# Shaping a minibinder against the sulfur carrier ThiS

The surface that this minibinder covers on bacterial sulfur carrier protein ThiS runs along the target's last strand and across a neighbouring hydrophobic patch. Glutamates border the patch on one side and arginines on another.

Target sequence: MGITPATEEGHMIINGQQEDIATPLSVDELIARKGLNAGRVAVEVNGAIVPRDKRAQTMLSGTDTVEIVTFVQGG

Starting binder, 73 residues: EPPPIIRVKASKERAEKLEEALKDANVDDYRVIPEGDGAVVEMPGDLSDETLKKIFGRVNPDLFDRMRAALNQ

Modelled complex:
């Protein structure tokens, strides 16, 4: 007896592409998984930007749509 | 001194919105570079805050503030 009935399908839409990533996970964890600089991104979940100080407590699921916008300035 | 460039890596849909916003703001000195399933939008980094707010606000009303926070690091 060790059944873990989990829907293992992380089918989040991230930047318009379906991603196979395990859910639930926080916005912070997603940023880390993608190797992104947390200070240089804006993350939208279902059309709303998640403030940096709320990323750790904002949990993502397989029905979420995420947009990650990355900023870099030269010079 | 080198001219500043703002590079924005985003989905195709967001890059298209940025390009439309750049055109509407009469900014012609930009590039859209396809990258994977998305794009990188390069624009002059010395644009005024008023202009940048118009550009990024067309995409999401909170995006300008996030852009400013990101670039000040």
């Amino acid at each position: 007896m060790g059944i873990t009935p989990a829907t293992e399908e992380g089918h989040m839409i991230i930047n318009g592409q379906q991603e196979d990533i395990a859910t639930p996970l926080s916005v912070d964890e997603l940023i880390a998984r993608k190797g992104l600089n947390a200070g240089r991104v804006a993350v939208e979940v279902n059309g709303a930007i998640v403030p940096r100080d709320k990323r750790a407590q904002t949990m993502l699921s397989g029905t979420d749509t995420v947009e990650i916008v990355t900023f870099v300035q030269g010079g | 001194e080198p001219p500043p460039i703002i590079r924005v890596k985003a989905s195709k849909e967001r890059a298209e919105k940025l390009e439309e916003a750049l055109k509407d703001a009469n900014v012609d000195d930009y590039r859209v570079i396809p990258e994977g399933d998305g794009a990188v939008v390069e624009m002059p980094g010395d644009l005024s805050d008023e202009t940048l707010k118009k550009i990024f606000g067309r995409v999401n009303p909170d995006l300008f503030d996030r852009m400013r926070a990101a670039l000040n690091q």

The binder's first strand pairs with the backbone of target Thr70, Val72 and Gly74, while its third helix lies over target Ala42, Ile49 and Phe71. Each design adds substitutions to the best design so far. All structures and binding effects here are computed, not measured.

## 1. Ile6Leu and Arg66Glu

Binder Ile6, in the first strand, grazes target Val72 and Gln73. Binder Arg66, in the third helix, touches target Ala42 and Ile49 and hydrogen-bonds to the Val41 backbone, but sits near target Arg55.

Predicted binding is stronger, and both substitutions are carried forward. Leu6 remains peripheral, while Glu66 keeps the packing and forms a salt bridge with target Arg55. Turning repulsion into attraction is a plausible reason, though neither substitution is tested alone.

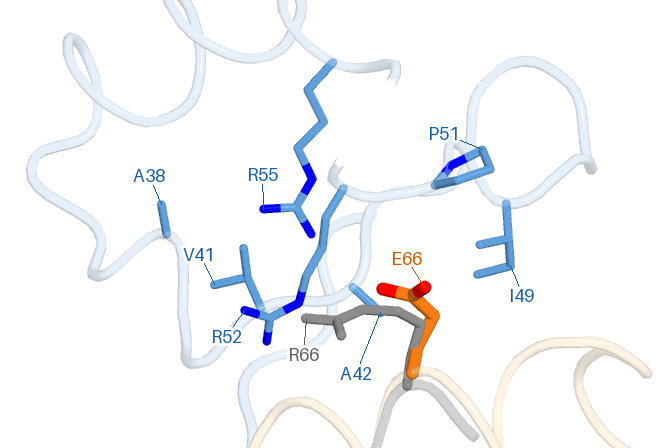
Arg66Glu, with the old side chain gray, the new one orange and target residues, including Ala42, Ile49 and Arg55, blue. Only one of the repeated predictions is pictured each time, with dashes for its possible hydrogen bonds; a bond that most other predictions lack is treated as absent in the text.

## 2. Arg7Thr and Leu63Met

Binder Arg7 pairs with target Val72, and Leu63, in the third helix, rests on target Phe71. The design scores about level with the best so far and is set aside. Thr7 keeps the backbone pairing, and Met63 additionally reaches target Glu44 and Ile49, to no evident benefit.

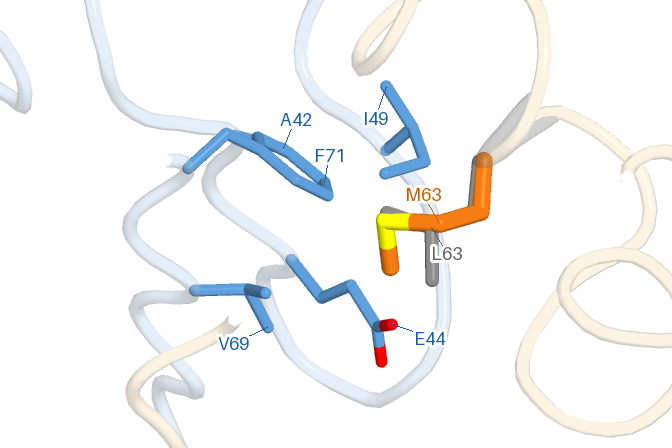
Leu63Met beside target Glu44, Ile49 and Phe71.

## 3. Ser11Lys and Ala70Gln

Binder loop residue Ser11 touches target Asn15 and hydrogen-bonds to Glu67. In the third helix, binder Ala70 nestles against target Arg40 and Phe71.

Predicted binding is far weaker. Lys11 gains a salt bridge with target Glu67, but Gln70 shifts to target Gly39 and Arg52, losing alanine's contacts, including a backbone hydrogen bond to Arg40. One or both sites probably lack room for a long side chain.

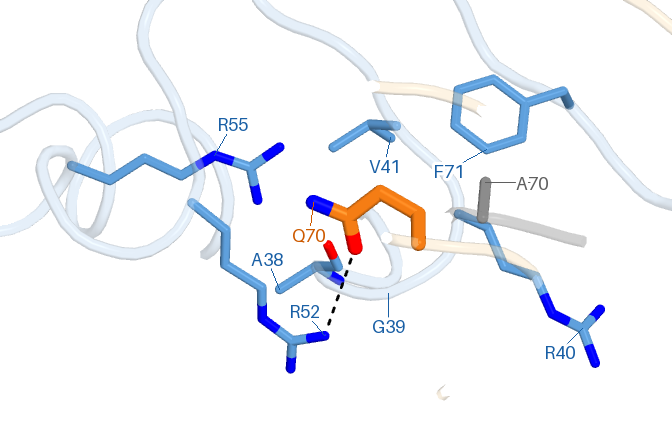
Ala70Gln among target Gly39, Arg40, Arg52 and Phe71.

## 4. Val8Ala and Asp37Asn

Binder strand residue Val8 contacts target Phe71, and loop residue Asp37 contacts target Gln17. Predicted binding is essentially unchanged, so neither substitution is kept. Ala8 still reaches Phe71, and Asn37 adds a hydrogen bond to Gln17, perhaps offsetting the smaller hydrophobic side chain.

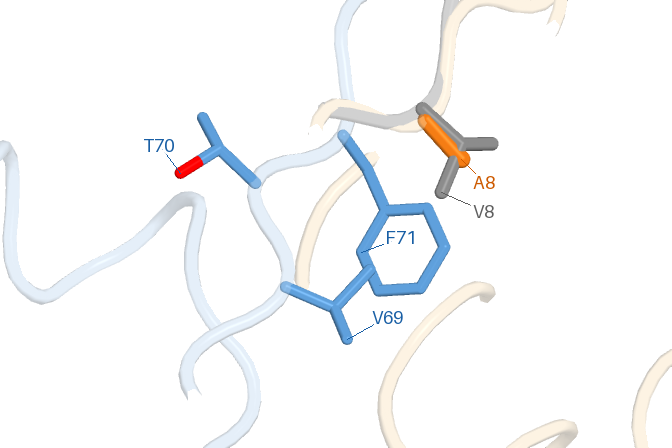
Val8Ala with target Val69, Thr70 and Phe71.

## 5. Lys9Asn, Arg14Ile and Asp62Gly

Binder Lys9 pairs with the backbone of target Thr70. Arg14, in the binder's first helix, forms a salt bridge with target Glu44 and touches Glu67, while Asp62, in its third, leans on target Ile49.

The design scores about the same and is not adopted. Asn9 keeps the pairing, Ile14 loses the salt bridge, and Gly62 hardly reaches Ile49. A new hydrogen bond from binder Asn60 to target Glu44 may compensate.

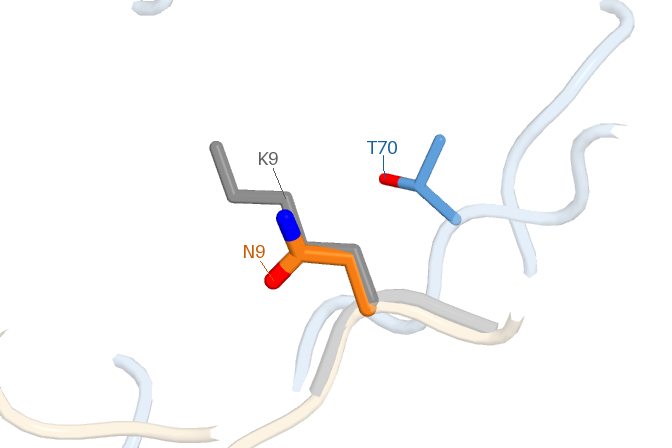
Lys9Asn opposite target Thr70.

## 6. Asp37Glu and Leu63Phe

Binder Asp37 lies against target Gln17, and binder Leu63 against target Phe71. These substitutions are predicted to destabilize the complex. Glu37 keeps its contact, and Phe63 spreads across target Ala42, Ile49, Val69 and Phe71. The added contacts do not explain the loss, although the rigid ring may fit awkwardly.

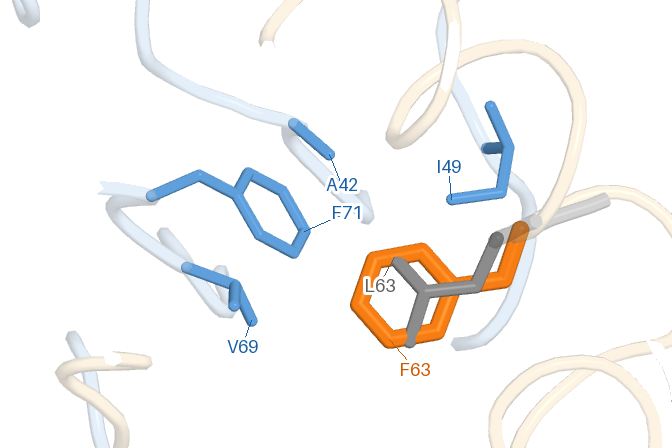
Leu63Phe with target Ala42, Ile49, Val69 and Phe71.

## 7. Arg7Ile, Leu63Asn and Ala69Trp

Binder Arg7 pairs with target Val72, while Leu63 and Ala69, on the third helix, touch target Phe71 and Arg52 respectively. The design scores far below the best so far and cannot be placed reliably on the target. A polar asparagine on the hydrophobic patch, a bulky tryptophan at its rim, or both could be responsible.

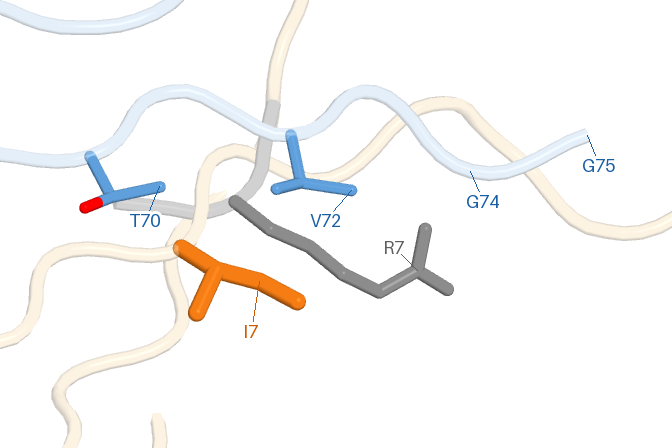
Arg7Ile near target Thr70, Val72 and Gly74.

## 8. Ile5Val and Val59Ala

Binder Ile5 pairs with the backbone of target Gly74, whereas Val59, in the second helix, has no lasting target contact. Predicted binding is weaker. Val5 keeps the pairing, though binder Arg14 slips off target Glu67. Trimming these side chains may loosen the binder's own core.

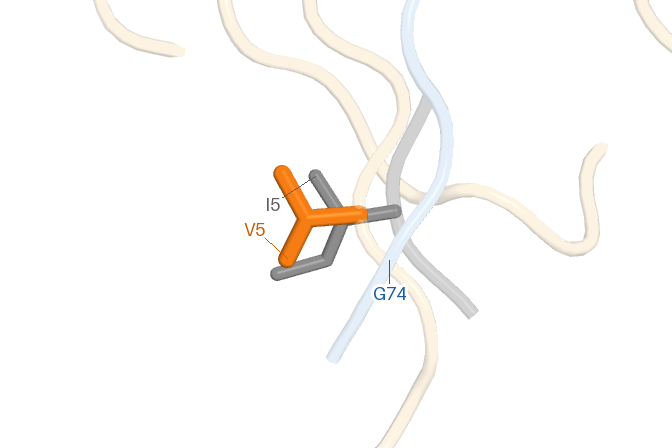
Ile5Val beside target Gly74.

## 9. Pro4Gln, Glu13Ser and Leu63Arg

Binder loop residue Pro4 brushes target Gln73 and Gly74. Binder Glu13, in the first helix, sits near the like charge of target Glu67, and binder Leu63 meets target Phe71.

Predicted binding is much weaker, with no dependable arrangement of the complex. Putting a charge on the hydrophobic patch is a likely cause, but the other substitutions may contribute.

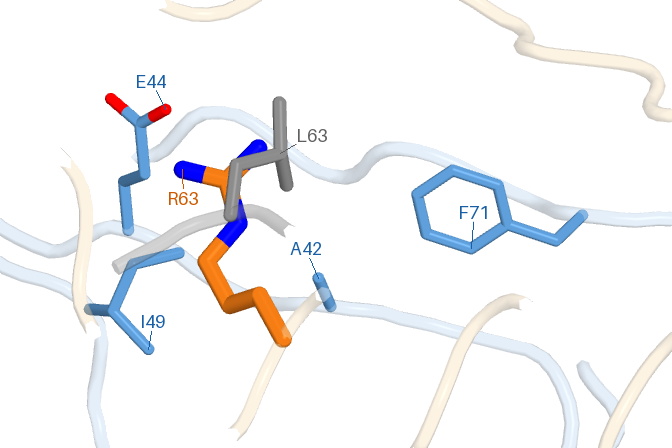
Leu63Arg, laid onto the earlier design's pose, with target Ala42, Glu44, Ile49 and Phe71.

## 10. Lys9Asn, Arg14Ile and Leu71Ile

Binder Lys9 pairs with target Thr70, and binder Arg14 bridges to target Glu44. Leu71, at the end of the third helix, touches target Phe71 and Gln73.

This design scores above the best so far, and all three substitutions are carried forward. Asn9 and Ile71 keep the same partners, Ile14 rests on target Glu67, and binder Asn60 hydrogen-bonds to target Glu44. It differs from design 5 only in having Ile71 and retaining Asp62, so the gain may reflect a better fit of isoleucine, the preserved contact with target Ile49, or both.

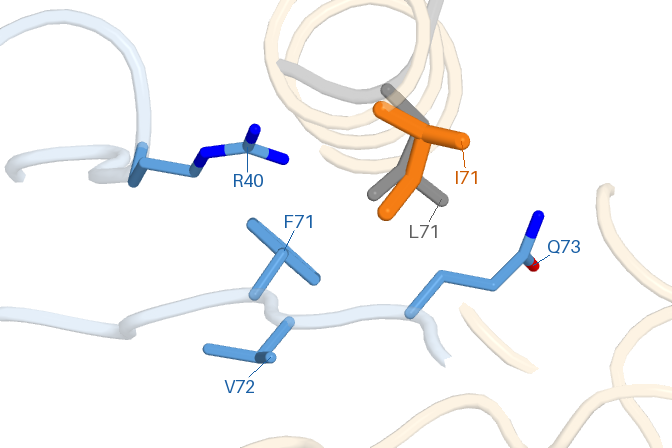
Leu71Ile with target Arg40, Phe71, Val72 and Gln73.

## 11. Arg7Thr, Glu13Leu and Arg68Lys

Binder Arg7 pairs with target Val72, binder Glu13 lies near target Glu67, and Arg68, in the third helix, has no regular target partner. Predicted binding hardly moves, and nothing is kept. Thr7 preserves the pairing, and Leu13 removes the like charge, which suggests that this repulsion costs little.

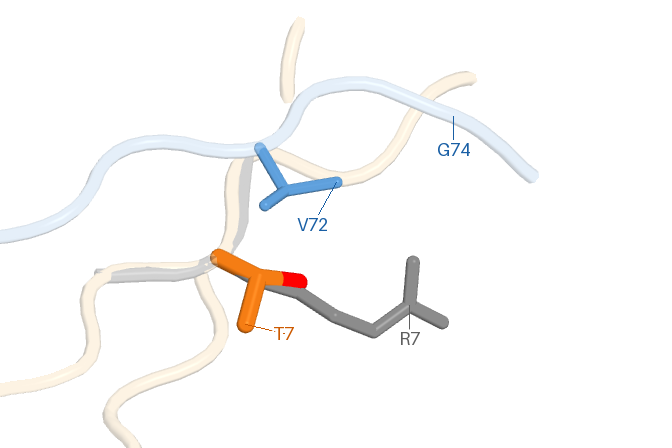
Arg7Thr beside target Val72 and Gly74.

## 12. Arg7Thr and Gly45Asn

Binder Arg7 pairs with target Val72, and Gly45, in a binder loop, skims target Gln73. The design scores below the best so far. Asn45 hydrogen-bonds to that glutamine, but binder Glu66 loses its backbone hydrogen bond to target Arg52, and binder Ala69 its packing there. Since Thr7 is tolerated in designs 2 and 11, the loop may need glycine's flexibility.

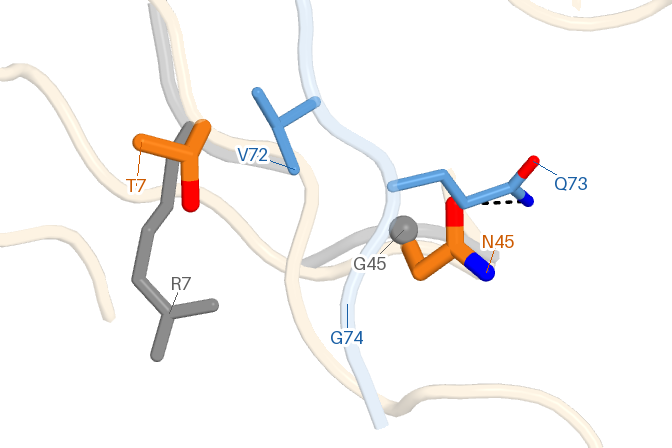
Arg7Thr and Gly45Asn with target Val72, Gln73 and Gly74.

## 13. Arg7Thr, Tyr30Phe and Asp62Gly

Binder Arg7 and Asp62 meet target Val72 and Ile49 respectively, while loop residue Tyr30 makes no consistent target contact. The combination is predicted to destabilize the complex. Thr7 stays paired, and Gly62 largely lets go of Ile49. Both appear in neutral designs, so the contacts leave this unexplained; losing the tyrosine hydroxyl might disturb the binder's fold.

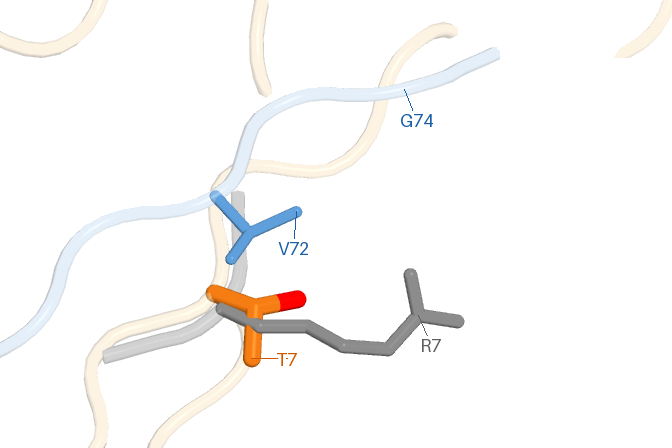
Arg7Thr alongside target Val72 and Gly74.

## 14. Arg7Ile, Asn60His and Glu66Gln

Binder Arg7 pairs with target Val72, and loop residue Asn60 hydrogen-bonds to target Glu44 and the Gly47 backbone. Binder Glu66 now forms salt bridges with target Arg52 and Arg55.

Predicted binding is weaker. Ile7 stays paired, but His60 loses the Glu44 bond, and Gln66 keeps its packing without the salt bridges. Together with design 1, this suggests that negative charge suits position 66.

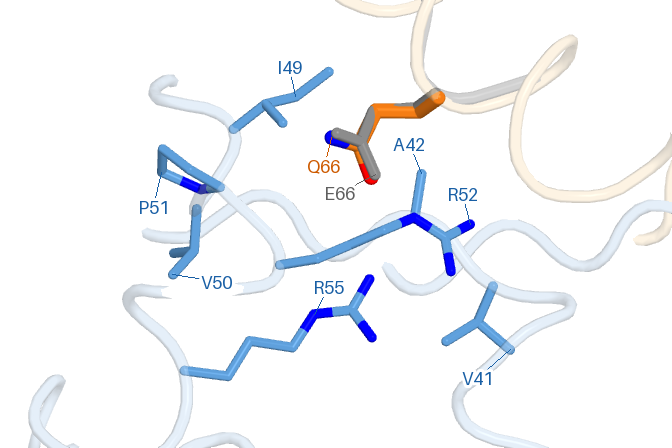
Glu66Gln among target Ala42, Ile49, Arg52 and Arg55.

## 15. Leu52Lys and Asp62Gly

Binder Leu52, in the second helix, has no persistent target contact, and binder Asp62 touches target Ile49. The design scores on a par with the best so far, which stays in place. Gly62 again nearly loses Ile49, implying that this contact is dispensable.

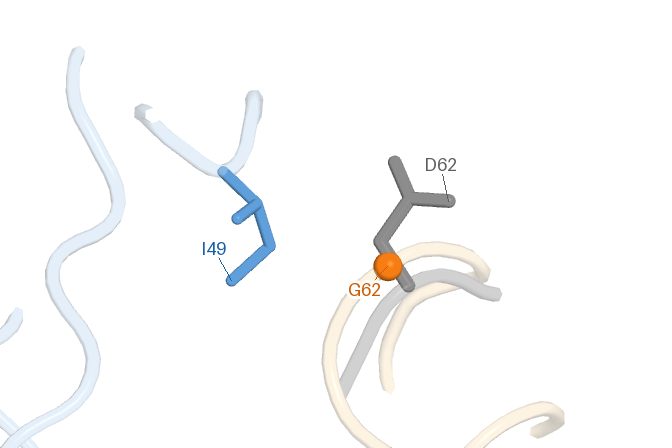
Asp62Gly next to target Ile49.

## 16. Arg7Ile, Ser11Tyr and Asp37Leu

Binder Arg7 pairs with target Val72, Ser11 hydrogen-bonds to target Glu67, and Asp37 touches target Gln17. These substitutions are predicted to destabilize the complex severely. Ile7 and Leu37 keep their partners, while Tyr11 lies across target Asn15, Gly16 and Glu67 without the hydrogen bond. As in design 3, crowding at position 11 is a possible cause.

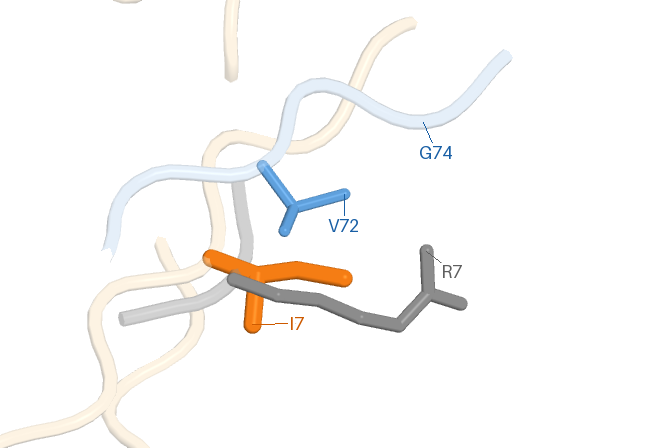
Arg7Ile with target Val72 and Gly74.

## 17. Ile5His, Ala10Val and Asp37Tyr

In the binder's first strand, Ile5 pairs with target Gly74 and Ala10 just reaches target Ile68 and Val69. Binder Asp37 contacts target Gln17.

The design scores far below the best so far. His5 and Tyr37 keep their partners and Val10 settles against Val69, so the new contacts offer little explanation. Binder Ile71 does lose target Phe71, perhaps because the altered strand disturbs packing within the binder.

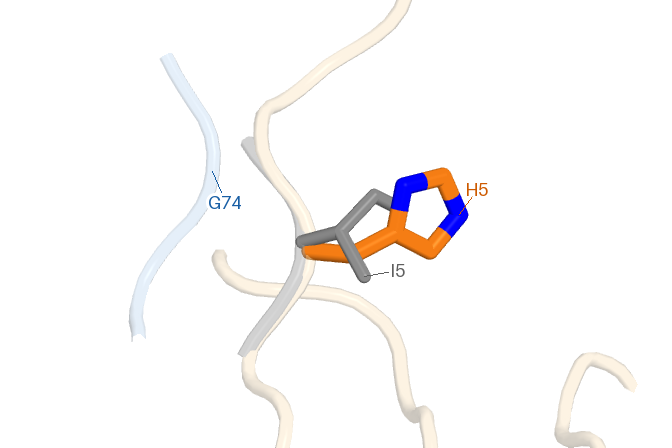
Ile5His beside target Gly74.

## 18. Ser11Asp, Asp37His and Met67Tyr

Binder Ser11 hydrogen-bonds to target Glu67, Asp37 touches target Gln17, and Met67, in the third helix, rests on target Phe71. Predicted binding is weaker. His37 and Tyr67 hold those contacts, but Asp11 trades the hydrogen bond for a like charge beside Glu67, and binder Ile71 loses Phe71. Either change could account for the drop.

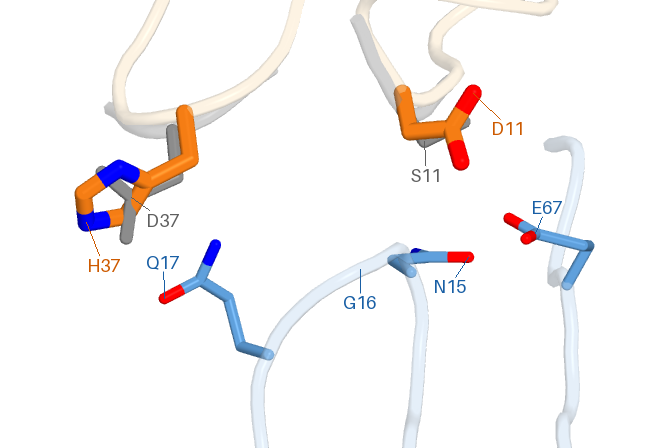
Ser11Asp and Asp37His with target Asn15, Gly16, Gln17 and Glu67.

## What ThiS wants from a binder

The best design overall is design 10, which carries Ile6Leu, Lys9Asn, Arg14Ile, Arg66Glu and Leu71Ile. Its predicted binding is far stronger than the starting design's, and its interface is modelled with confidence.

Final sequence: EPPPILRVNASKEIAEKLEEALKDANVDDYRVIPEGDGAVVEMPGDLSDETLKKIFGRVNPDLFDEMRAAINQ

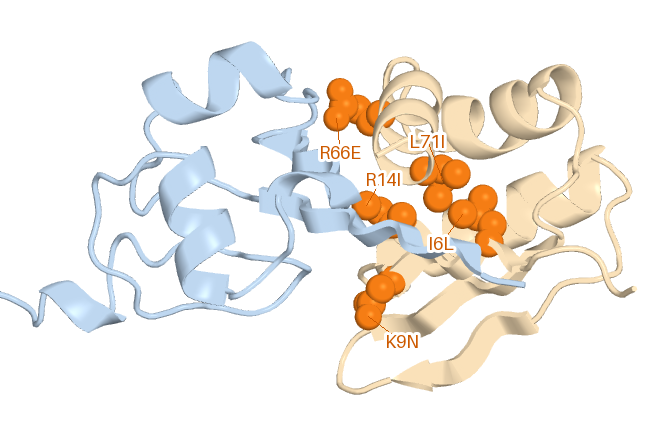
The whole final complex, with the target pale blue, the binder pale orange and side chains that differ from the start as orange spheres.

The predictions favor a binder strand whose positions 5, 7 and 9 pair with target Gly74, Val72 and Thr70. These are backbone bonds, and the side chains at 7 and 9 have some freedom, though both designs that replace Ile5 lose ground. Target Phe71 is best surrounded by hydrophobic side chains, here binder Val8, Phe56, Leu63, Met67, Ala70 and Ile71, with leucine or methionine at 63.

Around that patch, the predictions favor a binder glutamate at 66 facing target Arg52 and Arg55, an asparagine at 60 bonding to target Glu44 and Gly47, and a small serine at 11 bonding to target Glu67.

Because the substitutions come in groups, the warnings are tentative: avoid polar, charged or aromatic residues at binder position 63, bulk at 11, 69 and 70, negative charge at 11, and replacing Gly45. Extra contacts alone are a poor guide to stronger predicted binding.